Side-chain chemistry of a minibinder for a DUF736 domain-containing protein

The site on this DUF736 domain-containing protein mixes arginines with tryptophans and other nonpolar side chains across strands and loops. A binder must cover the nonpolar surface while finding partners for the charged groups it shields from water. The candidate here is a helical minibinder of 67 residues.

Target sequence: MIRLGTFTRTTNGFFGQITTFLMEDDLSILPIEDPATENTPDYRVLRGLEDDAIQVGCAWARQGERIGLWLAVMIDDPLFARPLRARLLPDRDEHDTFHLVWNRPRTPS

Starting binder sequence: MREYYEKMTAMELFDELVEAALTRSKADRKAQDELFNKYGVWEMLEEGTSEELRQILIDLAEIFLDR

Backbone model:
């Protein structure tokens, strides 16, 4: 499990940075207010700040009894061989801190 | 396909379950959340993976991945 970044939860969504070996970007994870279908994601993922922000992914809200709210996050780009799939997990001790974590996907064969 | 799942680690099974639910109905995701809560999946993951957790996740895979 690799930590890709730390996010702060606010009333308007989650805000933080993604940092990997090759990239460092600001990300915003903002709620989608009017879902079109029951399969519509609950959040959109934006890269960049304010007027320069572009959508790079989406996320779905999940709920555990003791862990609470967590997000299944998907980020994609034409240059990726496959979508980046990560989880936004609450910090154990700090109420509004969330960690974006990633695992190497299972090899199909 | 229990034999297939028997070859997977707990983390691989967990990742497959989470990813499969994202393309399904909201009811399916909620049902998976409820089962994760019932069996303490998150609590067991925080303690580290175990054979007990793996067996639980195999059972869940048969419910959600074998349709």
């Amino acid at each position: 499990m690799i930590r890709l970044g730390t996010f702060t939860r606010t009333t308007n969504g989650f805000f933080g940075q993604i940092t990997t070996f090759l990239m460092e970007d600001d990300l915003s994870i903002l709620p989608i207010e009017d879902p079109a279908t029951e399969n519509t994601p609950d959040y959109r993922v934006l890269r960049g700040l304010e007027d320069d922000a572009i959508q790079v992914g989406c996320a779905w809200a999940r709920q555990g009894e003791r862990i609470g709210l967590w997000l299944a996050v998907m980020i994609d780009d034409p240059l990726f061989a496959r979508p980046l799939r990560a989880r936004l997990l609450p910090d154990r001790d700090e109420h509004d801190t969330f960690h974006l974590v990633w695992n190497r996907p299972r090899t199909p064969s | 396909m229990r034999e297939y799942y028997e070859k997977m680690t707990a983390m691989e099974l967990f990742d497959e379950l989470v990813e499969a639910a994202l393309t399904r109905s909201k009811a399916d995701r909620k049902a998976q959340d409820e089962l994760f809560n019932k069996y303490g999946v998150w609590e067991m993951l925080e303690e580290g993976t175990s054979e007990e957790l793996r067996q639980i996740l195999i059972d869940l895979a048969e419910i959600f991945l074998d349709r």

Every structure and binding effect described here is a computational prediction, not a measurement. Each step mutates the baseline, the best design so far, and is compared with it.

Step 1 makes L22→N in binder helix 2, for a large predicted gain. Leucine rests against target W60 and A72. Asparagine gives up A72 but stays against W60, adds a backbone hydrogen bond to it, and hydrogen bonds to target R62. A compact amide seems to suit this meeting of an aromatic ring and a charged group. N22 enters the baseline.

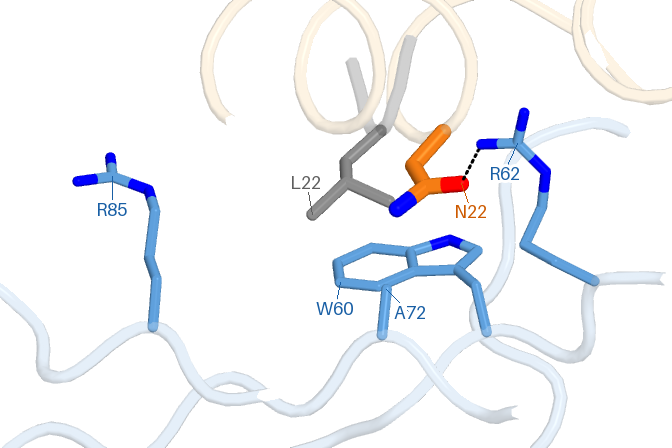
Binder L22→N beside target W60, R62, A72 and R85, with the old side chain gray, the new one orange and target residues blue. Here and below, any dashes link polar atoms that lie close in one sampled model; a bond that most other predictions lack is treated as absent in the text.

Step 2, T9→D in the loop before binder helix 2, is expected to enhance affinity. Both residues lie against target R106, so the contacts alone do not explain the result, though a negative charge near arginine plausibly helps. D9 is kept.

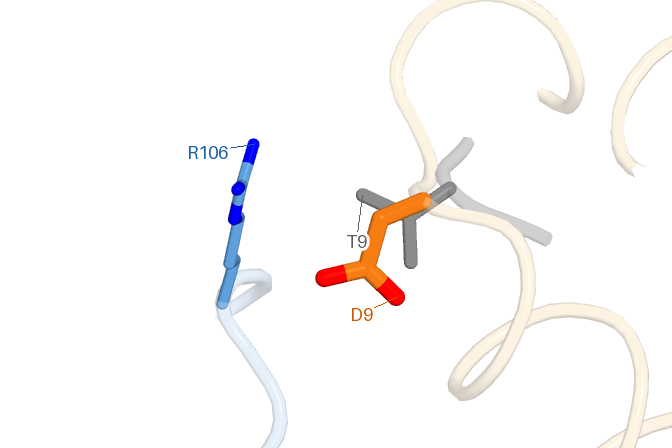
Binder T9→D beside target R106.

Step 3 combines T23→A in helix 2 with W42→H in helix 4, and the variant is expected to be a stronger binder. Threonine only grazes target N39, whereas alanine hydrogen bonds to it through the backbone. Tryptophan covers target I67, W70 and L89; the smaller histidine sits against G64 and W70 and hydrogen bonds to the latter. Binder K26 also gains a salt bridge with target D42. Neither mutation can be credited alone, and both carry forward.

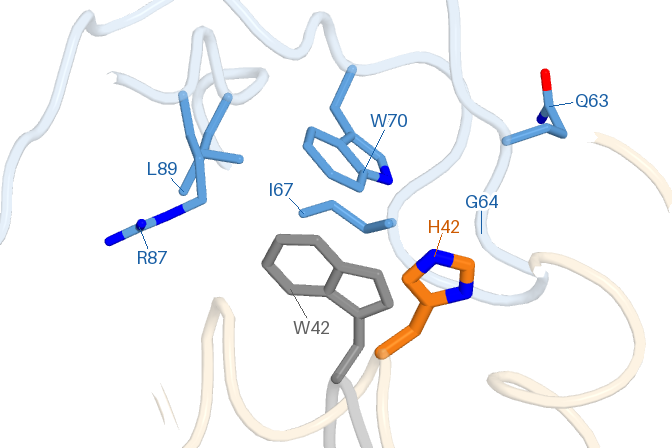
Binder W42→H among target G64, I67, W70 and L89.

In step 4, E19→A in helix 2 gives a predicted gain. Glutamate's salt bridge with target R85 gives way to simple packing by a methyl group. Binder E16 pairs with R85 in the resulting model, so a second acid nearby may be unnecessary, and alanine also favors a helix. A19 joins the baseline.

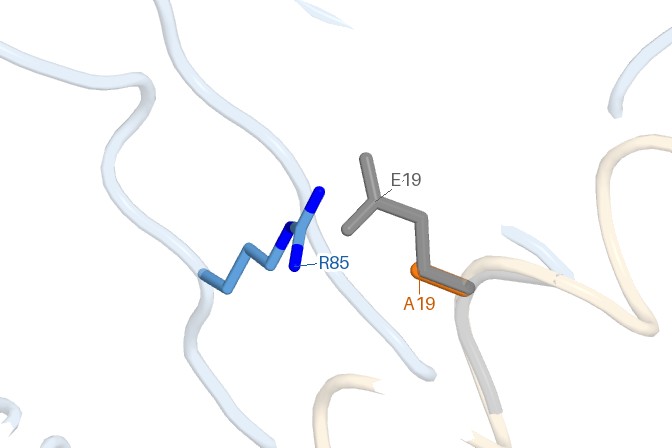
Binder E19→A beside target R85.

Step 5, D9→E, leaves predicted affinity about the same. Either acid now lies along target R106 and forms a salt bridge with it, suggesting that this loop position tolerates the extra length. The baseline keeps D9.

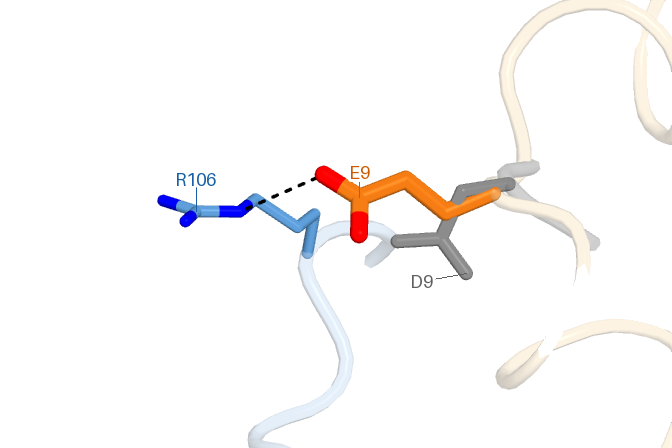
Binder D9→E beside target R106.

Step 6 makes N22→G in helix 2, with a large predicted loss. Glycine retains the backbone hydrogen bond to target W60 but has no side chain to cover that ring or reach target R62. The neighboring bond from binder A23 to target N39 also disappears. The amide itself appears to matter, and glycine may loosen the helix as well. N22 stays.

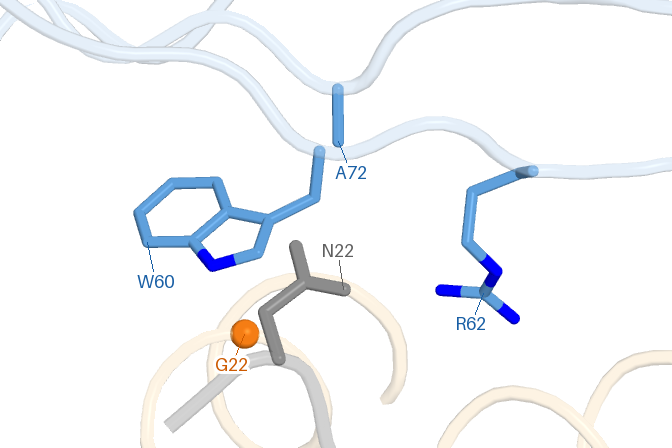
Binder N22→G near target W60, R62 and A72.

Step 7, S25→N in the loop after helix 2, is expected to reduce affinity. Both side chains touch target E38. Farther away, binder D9 trades its salt bridge with target R106 for a hydrogen bond to that residue's backbone, and binder M11 leaves target R87. The larger residue may shift how the binder sits, though the local contact offers no explanation. S25 is retained.

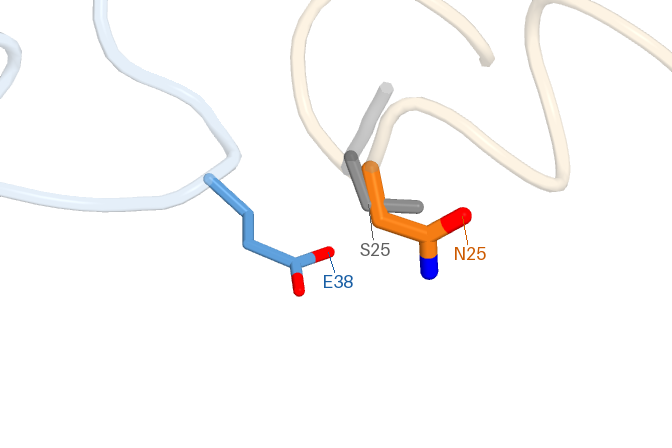
Binder S25→N beside target E38.

Step 8 pairs D15→Q with N22→V, both in helix 2, and is expected to give a much weaker binder. The variant cannot be placed reliably on the target, so its contacts are unknown. Glutamine lacks the charge that pairs with target R87, and valine lacks the amide that bonds to target R62. Either could be responsible, and neither is kept.

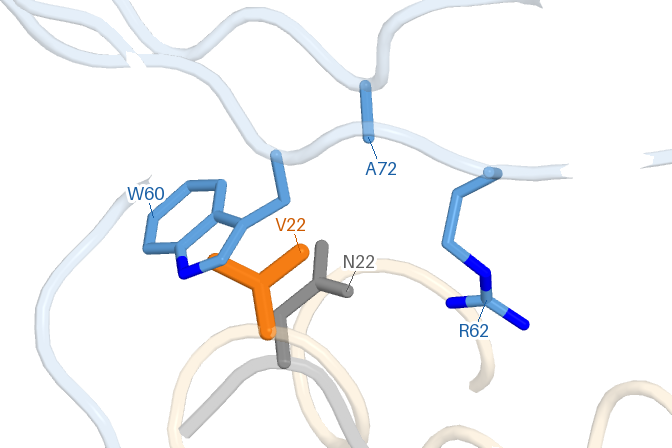
Binder N22→V, overlaid on the baseline pose, near target W60, R62 and A72.

In step 9, S25→D brings a large predicted loss, with no dependable bound arrangement. Serine sits against target E38, so aspartate would probably put two negative charges together. Since the similarly sized asparagine costs less, repulsion may be adding to a problem of fit. The baseline is unchanged.

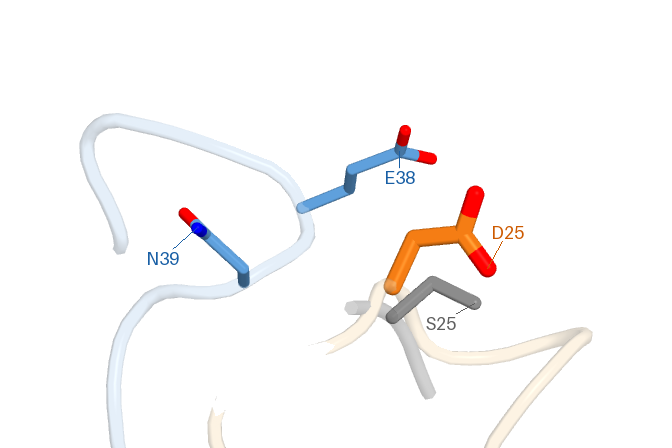
Binder S25→D, overlaid on the baseline pose, near target E38 and N39.

Step 10 introduces E12→W in helix 2 and is expected to reduce affinity. Glutamate runs along target P105, R106 and T107, hydrogen bonding to the backbone of the last two and to the T107 side chain. Tryptophan holds on only to R106. Its bulky ring seems a poor substitute for a carboxylate that can accept several hydrogen bonds from a loop. E12 remains.

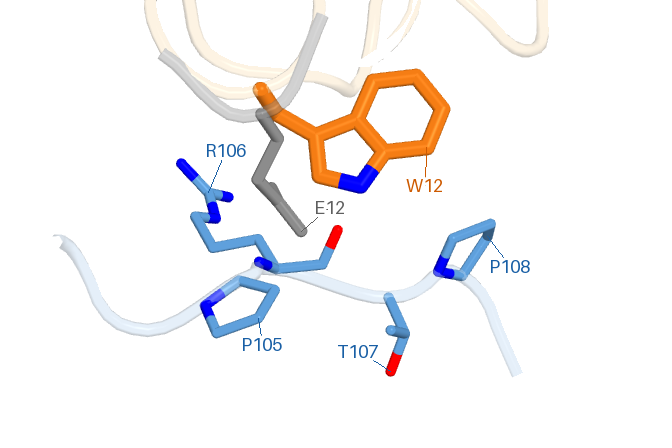
Binder E12→W along target P105, R106, T107 and P108.

Step 11 joins Q32→M in helix 3 with E47→D in helix 4, for a large predicted loss. Glutamine hydrogen bonds to target R62, which methionine merely brushes. Binder position 47 loses its faint contact with target R66, and the salt bridges from binder D9 and D15 disappear too. The missing amide is a plausible cause, but this step cannot separate the mutations. Both are dropped.

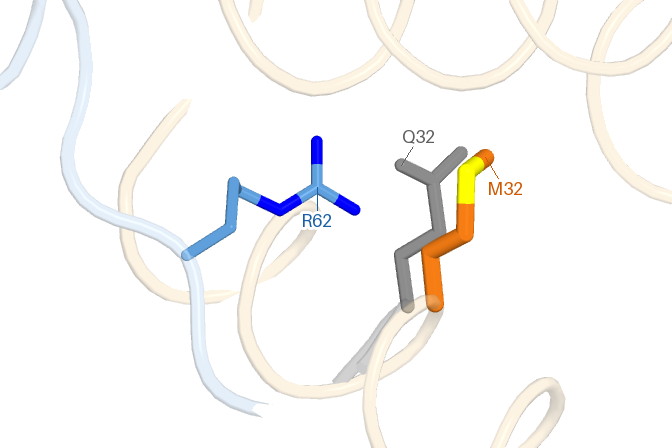
Binder Q32→M beside target R62.

Step 12, E46→H in helix 4, makes no appreciable difference to predicted affinity. Histidine keeps glutamate's contact with target I67, reaches P90 and R92, and hydrogen bonds to the P90 backbone. Meanwhile binder D9 loses its salt bridge with target R106. The wider footprint brings no evident net benefit, so E46 stays.

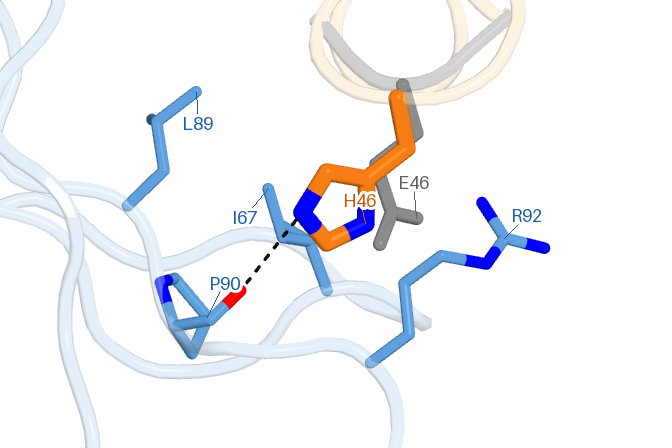
Binder E46→H near target I67, L89, P90 and R92.

With F36→N in helix 3, the step 13 variant is expected to be a weaker binder. Neither residue does more than skim target R62, yet binder D9, M11 and E12 each lose an interaction elsewhere. Phenylalanine may support the binder's own fold in a way that a small polar residue cannot, although the interface contacts do not establish this. F36 is kept.

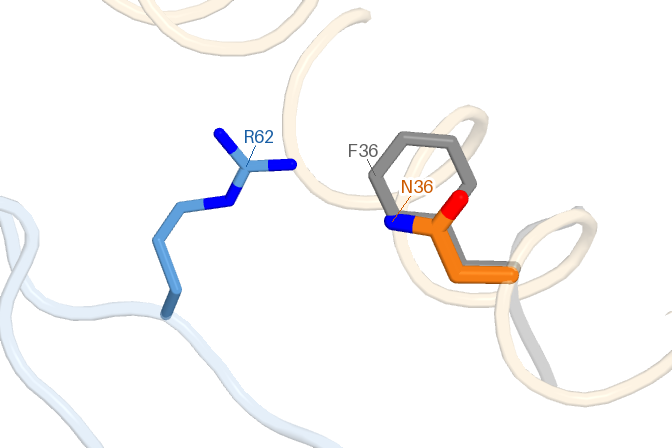
Binder F36→N near target R62.

Step 14 makes E47→D alone, and predicted affinity is essentially unchanged. Where glutamate hardly reaches target R66, aspartate forms a salt bridge, as does binder E46. Such pairs may be worth little if they remain exposed to water. The result points to Q32→M as the likelier source of the loss in step 11. The baseline retains E47.

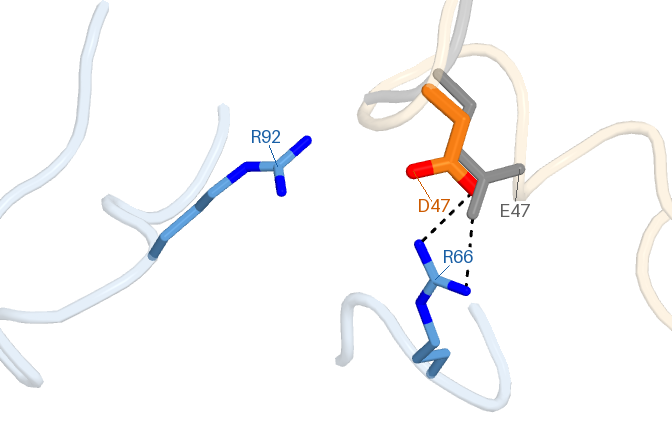
Binder E47→D near target R66 and R92.

Step 15, R24→H at the end of helix 2, is predicted to be about neutral. Both residues make only glancing contact with target N39, which suggests a peripheral position. The salt bridge from binder D9 to target R106 again drops out without a clear cost. R24 stays.

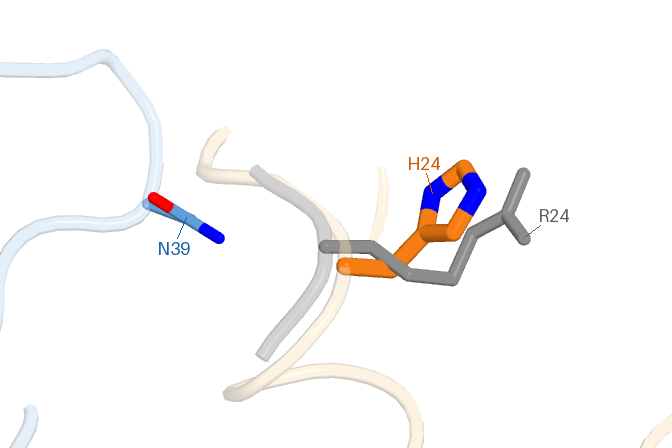
Binder R24→H near target N39.

Step 16 places D33→P in helix 3 and is expected to reduce affinity sharply. Aspartate nestles against target R62 and Q63, forming a salt bridge with the first and a hydrogen bond to the backbone of the second. The variant yields no trustworthy complex. Proline's side chain can make neither bond and probably distorts the helix, so D33 remains.

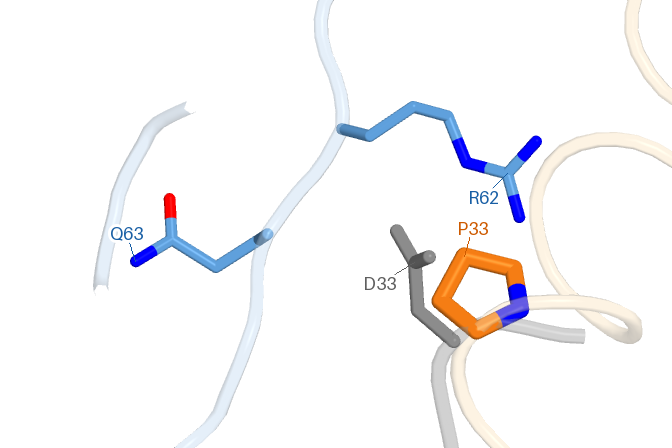
Binder D33→P, overlaid on the baseline pose, near target R62 and Q63.

The best design overall is the baseline from step 4. It carries T9→D, E19→A, L22→N, T23→A and W42→H, and is expected to be a much stronger binder than the start.

Final binder sequence: MREYYEKMDAMELFDELVAAANARSKADRKAQDELFNKYGVHEMLEEGTSEELRQILIDLAEIFLDR

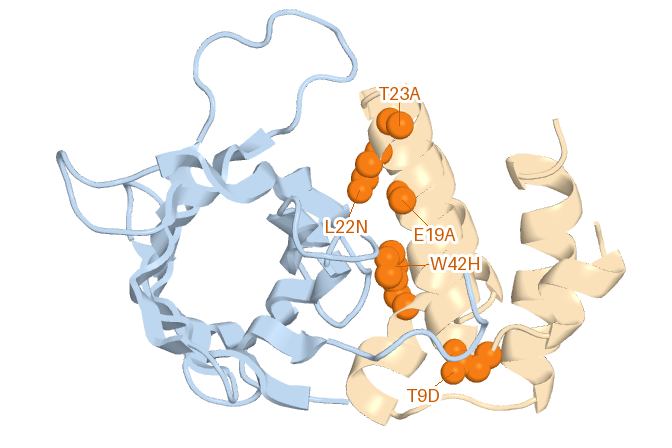
The final complex, with the target pale blue, the binder pale orange and side chains that differ from the start as orange spheres.

The predictions favor well-placed polar partners for this target's arginines. Target R62 is met by amides at binder positions 22 and 32 and an acid at 33, with binder N22 also covering target W60. The target loop around R106 favors glutamate at binder position 12 and either acid at 9. Binder D15 pairs with target R87, though its contribution is never isolated.

Around target W70, the favored design places nonpolar F14, V18 and L45 alongside H42, whose predicted benefit is seen only together with A23. The predictions also prefer a small alanine at binder position 19, serine at 25 and phenylalanine at 36. They disfavor glycine or leucine at 22, tryptophan at 12, proline at 33, probably methionine at 32, and asparagine or especially aspartate at 25, next to target E38. Extra contacts from binder positions 46 and 47 bring no predicted gain.